Substitutions in a nanobody against an EVE domain-containing protein

The target is an EVE domain-containing protein from Natranaerobius thermophilus.

Target sequence: MYYIFIVNDYMLGDQVIPGKEIVDKLLNNNIWLFHSGTPNLKKIKPKDEAIIYIAGKGNRFFYANIIVEDQIKEYSLNMDIDDKFLDMFYLSCPIQVINIWSKPVYIHDIKEKLNFITDKKNYGLFFRQSTKIINKEDYHKIIEQGNNQN

Starting nanobody, numbered sequentially rather than by an antibody scheme: QVQLVESGGGSVQAGGSLRLSCAASGTTSDLFMFGWFRQAPGKEREGVAALIKPRRSAYYADSVKGRFTVSLDNAKNTVYLQMNSLKPEDTALYYCAAAKPPSPDFLSPSSYDYWGQGTQVTVSA

A model of the two together, with the target as the first chain:
């Protein structure tokens, strides 16, 4: 299966944890985190692949791709992220980080090529969940663009 | 189908200690957030402490920090509130609460699905 994992800024009362900061910490620790309401939790399996999309104003780009290494489980690890975030996102799986693109793939530069974006003007509607299943063709289009730019 | 039963309340002089227990029964495997609340006569129910699984993070109202400790015995499905250095203003009916998903509003009563009937704590001057 091929996925997009979508991360936005996390609002924690008056505090905001930037989505890119979250992603960088997860990738550095070779782990991905989920909350109980994350879509596709029961479908995500070892050897599934995901592209990381950082949503929100000032971002809106594909940043990295990973392989899921093991099934999603509860975890009790500590990380350099606010404890309240870690308590909400208490499900995890180990990941293998394949690419991190220093020149990320901005959605505006690729949206016309992607089949899962059926409304190119309102492309944001397709990034409103935290996980999304996509087909192999769209997955590889994004990978190819990211690799060509780096 | 979750039942919560508090115990351990009673009367103590200021400066004393009490340990409250909250035994959870029923379909408890999906409970990830536990809270202690209290309500004094004529006042709104207020959050005292919360414990969130699986990391067992503990959170406290400012009025009880350093004096109260929340803990969990997962094998017994029992949550504890150790109350030290008790003050007359701690006098209240103490409630245990639980919720399946954790919530960032963990000291808010609206974040909890299951409630006990309460145990009285009275602290005399």

All structures and outcomes here come from computation, not from laboratory measurement.

1. Is asparagine in place of the binder's Ser103 affinity-enhancing, affinity-reducing or neutral? Neutral, by prediction. Serine at this CDR3 position only grazes target Met88, and asparagine does the same, so the exchange of small polar side chains probably has little to act on. The starting sequence remains the working design.

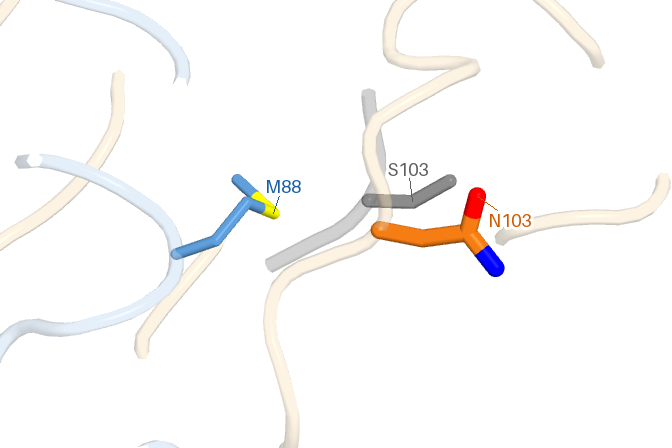
Asparagine in place of Ser103 beside target Met88, with the old side chain in gray, the new one in orange and the target in blue. These views use one predicted model apiece and draw its polar contacts as dashes; a bond that most other predictions lack is treated as absent in the text.

2. For binding, is serine in place of the binder's Arg55 an upgrade or a downgrade? A large predicted downgrade. From CDR2, arginine forms salt bridges with target Asp83 and Asp87, hydrogen-bonds to Asn78 and the backbones of Leu77 and Asp83, and lies against Ser76 and Leu86. The variant cannot be placed on the target with confidence, probably because a short, uncharged serine cannot sustain that network. Arg55 stays.

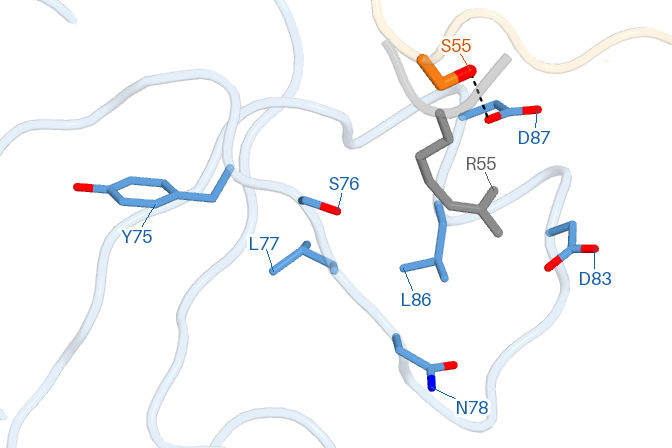
Serine in place of Arg55, with target residues including Asn78, Asp83 and Asp87.

3. Will the target be bound less tightly with glutamine in place of the binder's Tyr59? Yes, far less tightly, as modelled. This CDR2 tyrosine rests against target Lys84 and hydrogen-bonds to Asp87. No reliable complex emerges with glutamine, which can form hydrogen bonds but may lack the reach and flat surface to serve both partners. The substitution is dropped.

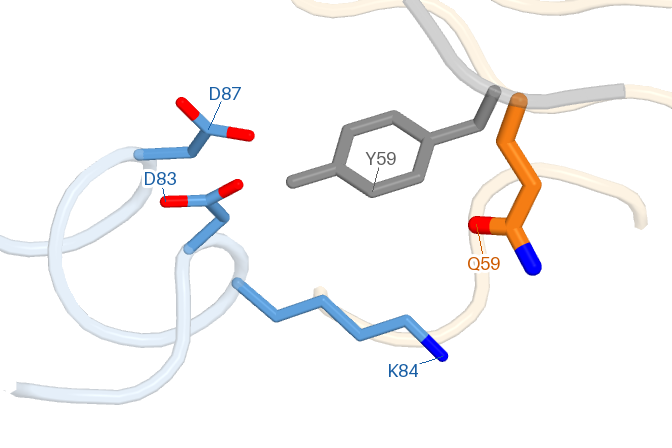
Glutamine in place of Tyr59, with target Asp83, Lys84 and Asp87.

4. Will histidine in place of Ser57 let the binder engage the target more strongly? No, less strongly, according to the prediction. Ser57, also in CDR2, gives another hydrogen bond to target Asp87. A ring may be too bulky where the small hydroxyl fits, though the variant's placement is too uncertain to show this. Serine is kept.

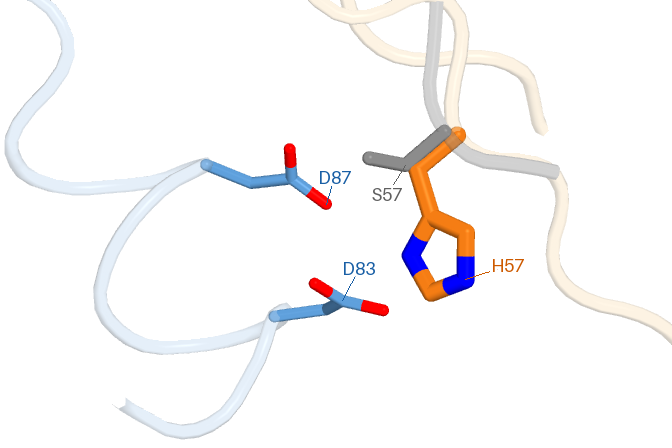
Histidine in place of Ser57, with target Asp83 and Asp87.

5. Is tyrosine in place of Phe32, together with isoleucine in place of Ser57, bad news for the binder? Yes, very bad news for predicted binding. Phe32 in CDR1 sits against target Glu74 and Tyr90, and the variant yields no dependable structure to compare. Isoleucine cannot supply serine's hydrogen bond to target Asp87, but the added hydroxyl at binder position 32 could also matter. Neither substitution is carried forward.

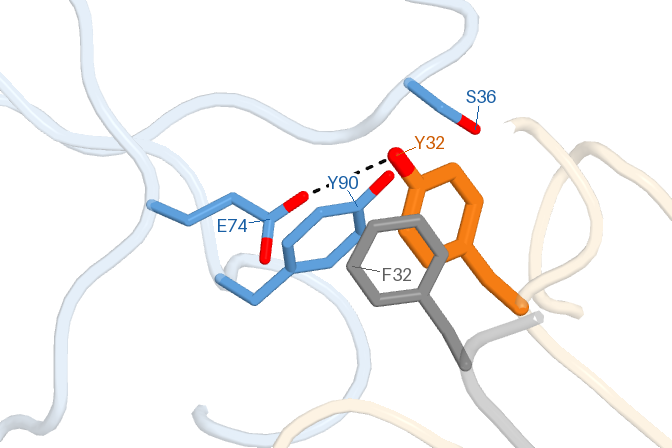
Tyrosine in place of Phe32, with target Ser36, Glu74 and Tyr90.

6. Up, down or flat: binding with histidine in place of the binder's Pro101? Up, by prediction. The CDR3 proline only brushes target Ser36, whereas histidine settles against it and forms a hydrogen bond. Neighbouring binder Pro102 also gains contact with target Asp87. Giving the serine a polar partner plausibly explains the gain, and His101 enters the working design.

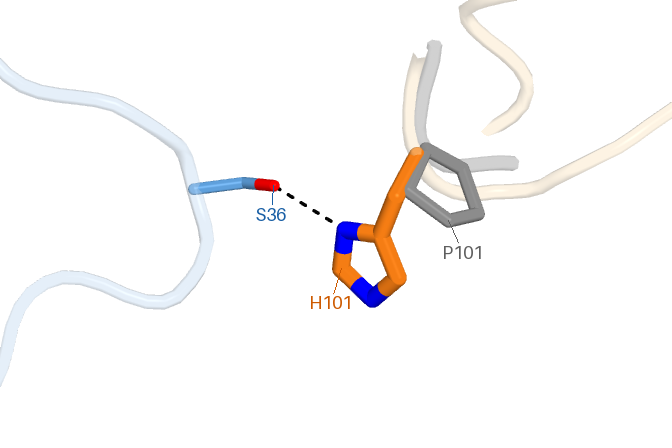
Histidine in place of Pro101, with target Ser36.

7. Does tyrosine in place of the binder's Ser57 enhance affinity, reduce it or leave it alone? It sharply reduces predicted affinity. Where serine hydrogen-bonds to target Asp87, tyrosine gives no trustworthy arrangement of the two proteins. It too has a hydroxyl, but at the far end of a large ring, which suggests that size matters here. The working design is unchanged.

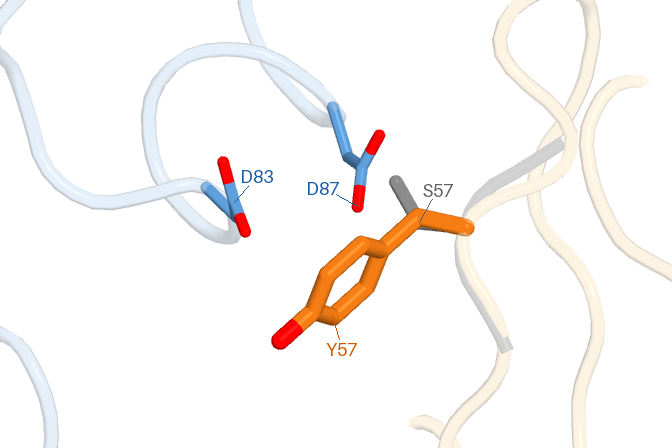
Tyrosine in place of Ser57, overlaid on the working design's pose, with target Asp83 and Asp87.

8. Is a binder with lysine in place of Arg55 and histidine in place of Tyr59 an upgrade or a downgrade? A steep downgrade in computed binding. The original pair engages target Asp83, Lys84 and Asp87, among others, and the variant has no convincing bound position. Lysine keeps the charge but lacks arginine's broad array of hydrogen-bond donors, while histidine is shorter than tyrosine. Either or both could be responsible, and both are dropped.

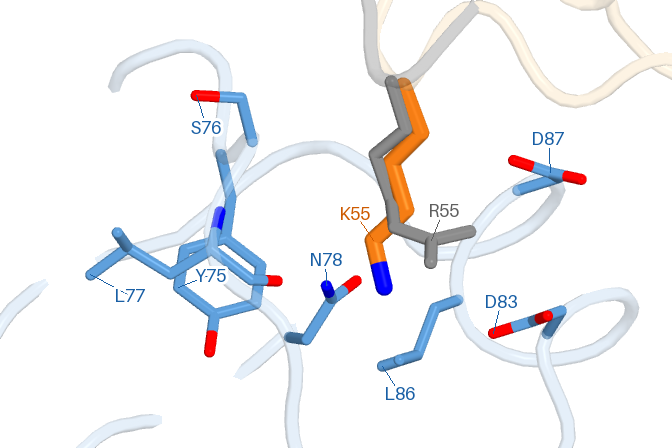
Lysine in place of Arg55, overlaid on the working design's pose, with target residues including Asn78, Asp83 and Asp87.

9. Will the target be held less tightly with histidine in place of the binder's Phe32? No, more tightly, as modelled. Histidine keeps phenylalanine's contacts with target Glu74 and Tyr90 and adds a hydrogen bond to Glu74. A ring that can donate such a bond seems better suited to an acidic neighbour than a nonpolar one. His32 joins His101 in the working design.

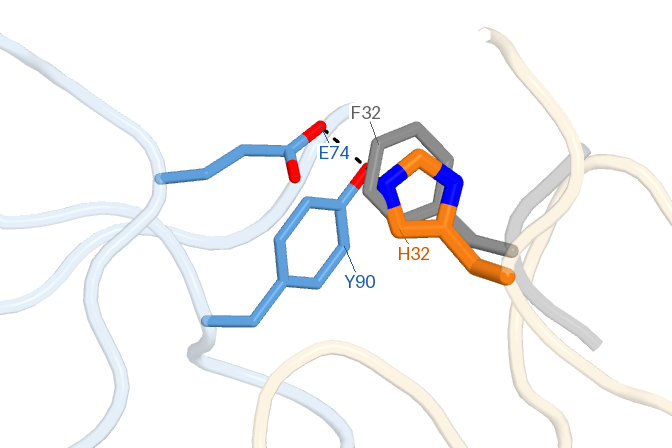
Histidine in place of Phe32, with target Glu74 and Tyr90.

10. Will lysine in place of Pro102 let the binder engage more strongly? No, predicted binding is much weaker. The CDR3 proline lies against target Met88 and Tyr90. Lysine keeps both contacts and hydrogen-bonds to the backbone of target Asp87. Elsewhere, binder Tyr59 gains a hydrogen bond to the backbone of target Lys84 and binder Phe106 meets Met88, but binder His101 loses its bond to target Ser36. These contacts hardly explain so large a fall; proline's rigidity may help shape the loop. Pro102 stays.

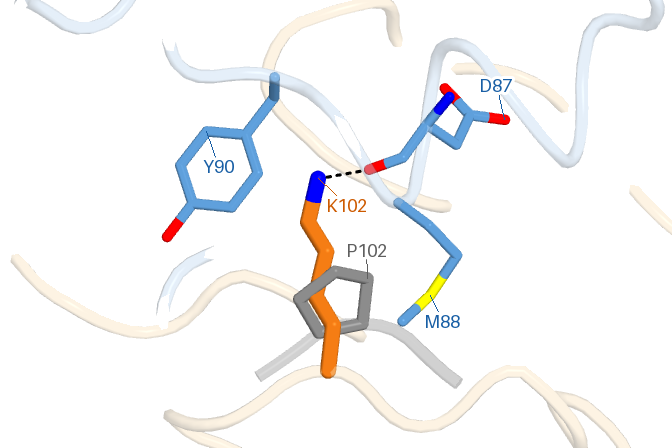
Lysine in place of Pro102, with target Asp87, Met88 and Tyr90.

11. Are asparagine in place of Ser103 and leucine in place of Pro104 bad news for the binder? No, good news for predicted binding. Position 103 still only skims target Met88. At position 104, proline contacts Met88 alone, while leucine also reaches target Leu12. Wider hydrophobic contact is the likelier cause, since asparagine alone is neutral in the starting design, although leucine is not tested by itself. Both substitutions enter the working design.

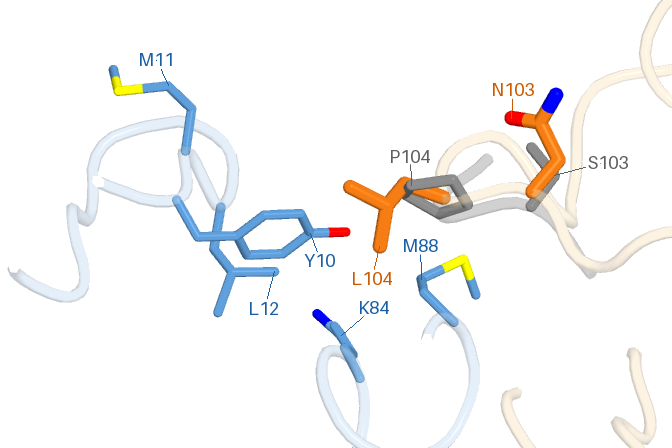
Leucine in place of Pro104 and asparagine in place of Ser103, with target residues including Leu12 and Met88.

12. Does binding go up, go down or stay flat with valine in place of the binder's Phe34? Down, in the prediction. Neither side chain at this CDR1 position touches the target consistently, and binder His32 even gains packing against target Glu74, so the contacts do not explain the loss. Phenylalanine may support the binding loops from within the nanobody. It is retained.

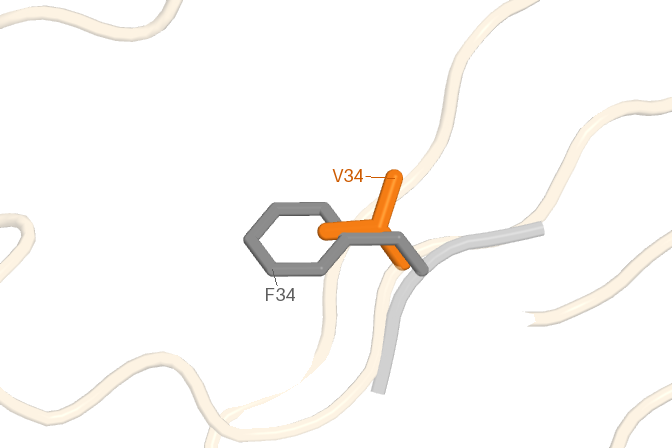
Valine in place of Phe34, with no target residue near enough to draw.

13. Is arginine in place of the binder's Lys53 affinity-enhancing, affinity-reducing or neutral? It is expected to be neutral. This CDR2 lysine makes only glancing contact with target Tyr90, and arginine makes equally faint contact with target Glu74. Both are long and positive, and neither appears to contribute much directly. The working design keeps lysine.

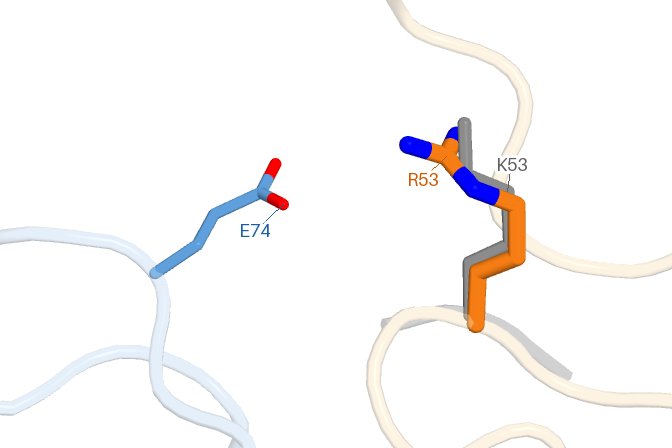
Arginine in place of Lys53, with target Glu74.

14. Is aspartate in place of the binder's Arg55 an upgrade or a downgrade? A severe downgrade in modelled binding, with no credible complex. Aspartate cannot make arginine's salt bridges with target Asp83 and Asp87 and may repel them. Since uncharged serine also fares very poorly, losing arginine's network is probably damaging in itself. The variant is set aside.

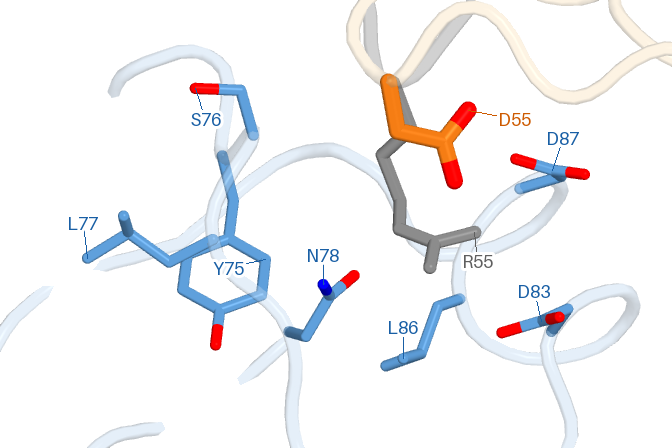
Aspartate in place of Arg55, overlaid on the working design's pose, with target residues including Asn78, Asp83 and Asp87.

15. Will the binder hold the target less tightly with isoleucine in place of Pro54 and proline in place of Leu104? Yes, far less tightly, by prediction. In CDR2, isoleucine keeps proline's contacts with target Ser76 and Tyr90 and adds Glu74, against which binder His32 also gains packing. In CDR3, proline keeps target Met88 but gives up Leu12. The lost hydrophobic contact, a less constrained CDR2 or both may be to blame. Neither substitution is kept.

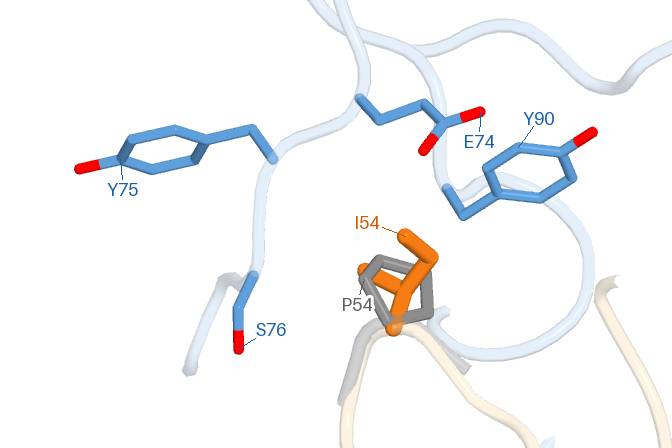
Isoleucine in place of Pro54, with target Glu74, Tyr75, Ser76 and Tyr90.

The best design overall is variant 11, which differs from the start by His32, His101, Asn103 and Leu104. It is predicted to bind far better than the starting nanobody, and its interface is modelled with confidence.

Final sequence: QVQLVESGGGSVQAGGSLRLSCAASGTTSDLHMFGWFRQAPGKEREGVAALIKPRRSAYYADSVKGRFTVSLDNAKNTVYLQMNSLKPEDTALYYCAAAKHPNLDFLSPSSYDYWGQGTQVTVSA

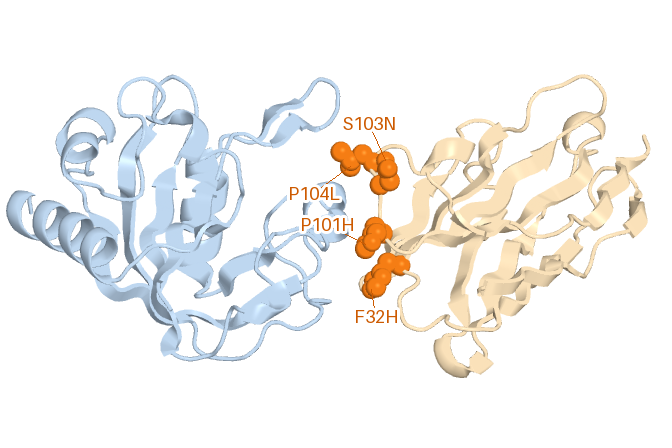
The whole final complex, with the target in pale blue, the binder in pale orange and the side chains that differ from the start as orange spheres.

The predictions favor a binder whose CDR2 meets the target's acidic Asp83 and Asp87. That calls for arginine at position 55 to pair with both, a small serine at 57 to hydrogen-bond to Asp87, and tyrosine at 59 to join it while lying against target Lys84. Binder Ile52 and Phe106 also touch this patch, though alternatives to them are untested.

Around that core, the predictions favor histidines at binder positions 32 and 101 as hydrogen-bond partners for target Glu74 and Ser36, proline at 102 against target Met88 and Tyr90, and probably a hydrophobic leucine at 104 spanning target Leu12 and Met88. Binder positions 53 and 103 tolerate the conservative exchanges tried. The predictions argue against short or acidic side chains at 55, bulky ones at 57, glutamine at 59, lysine at 102 and valine at 34, and more tentatively against giving up Pro54.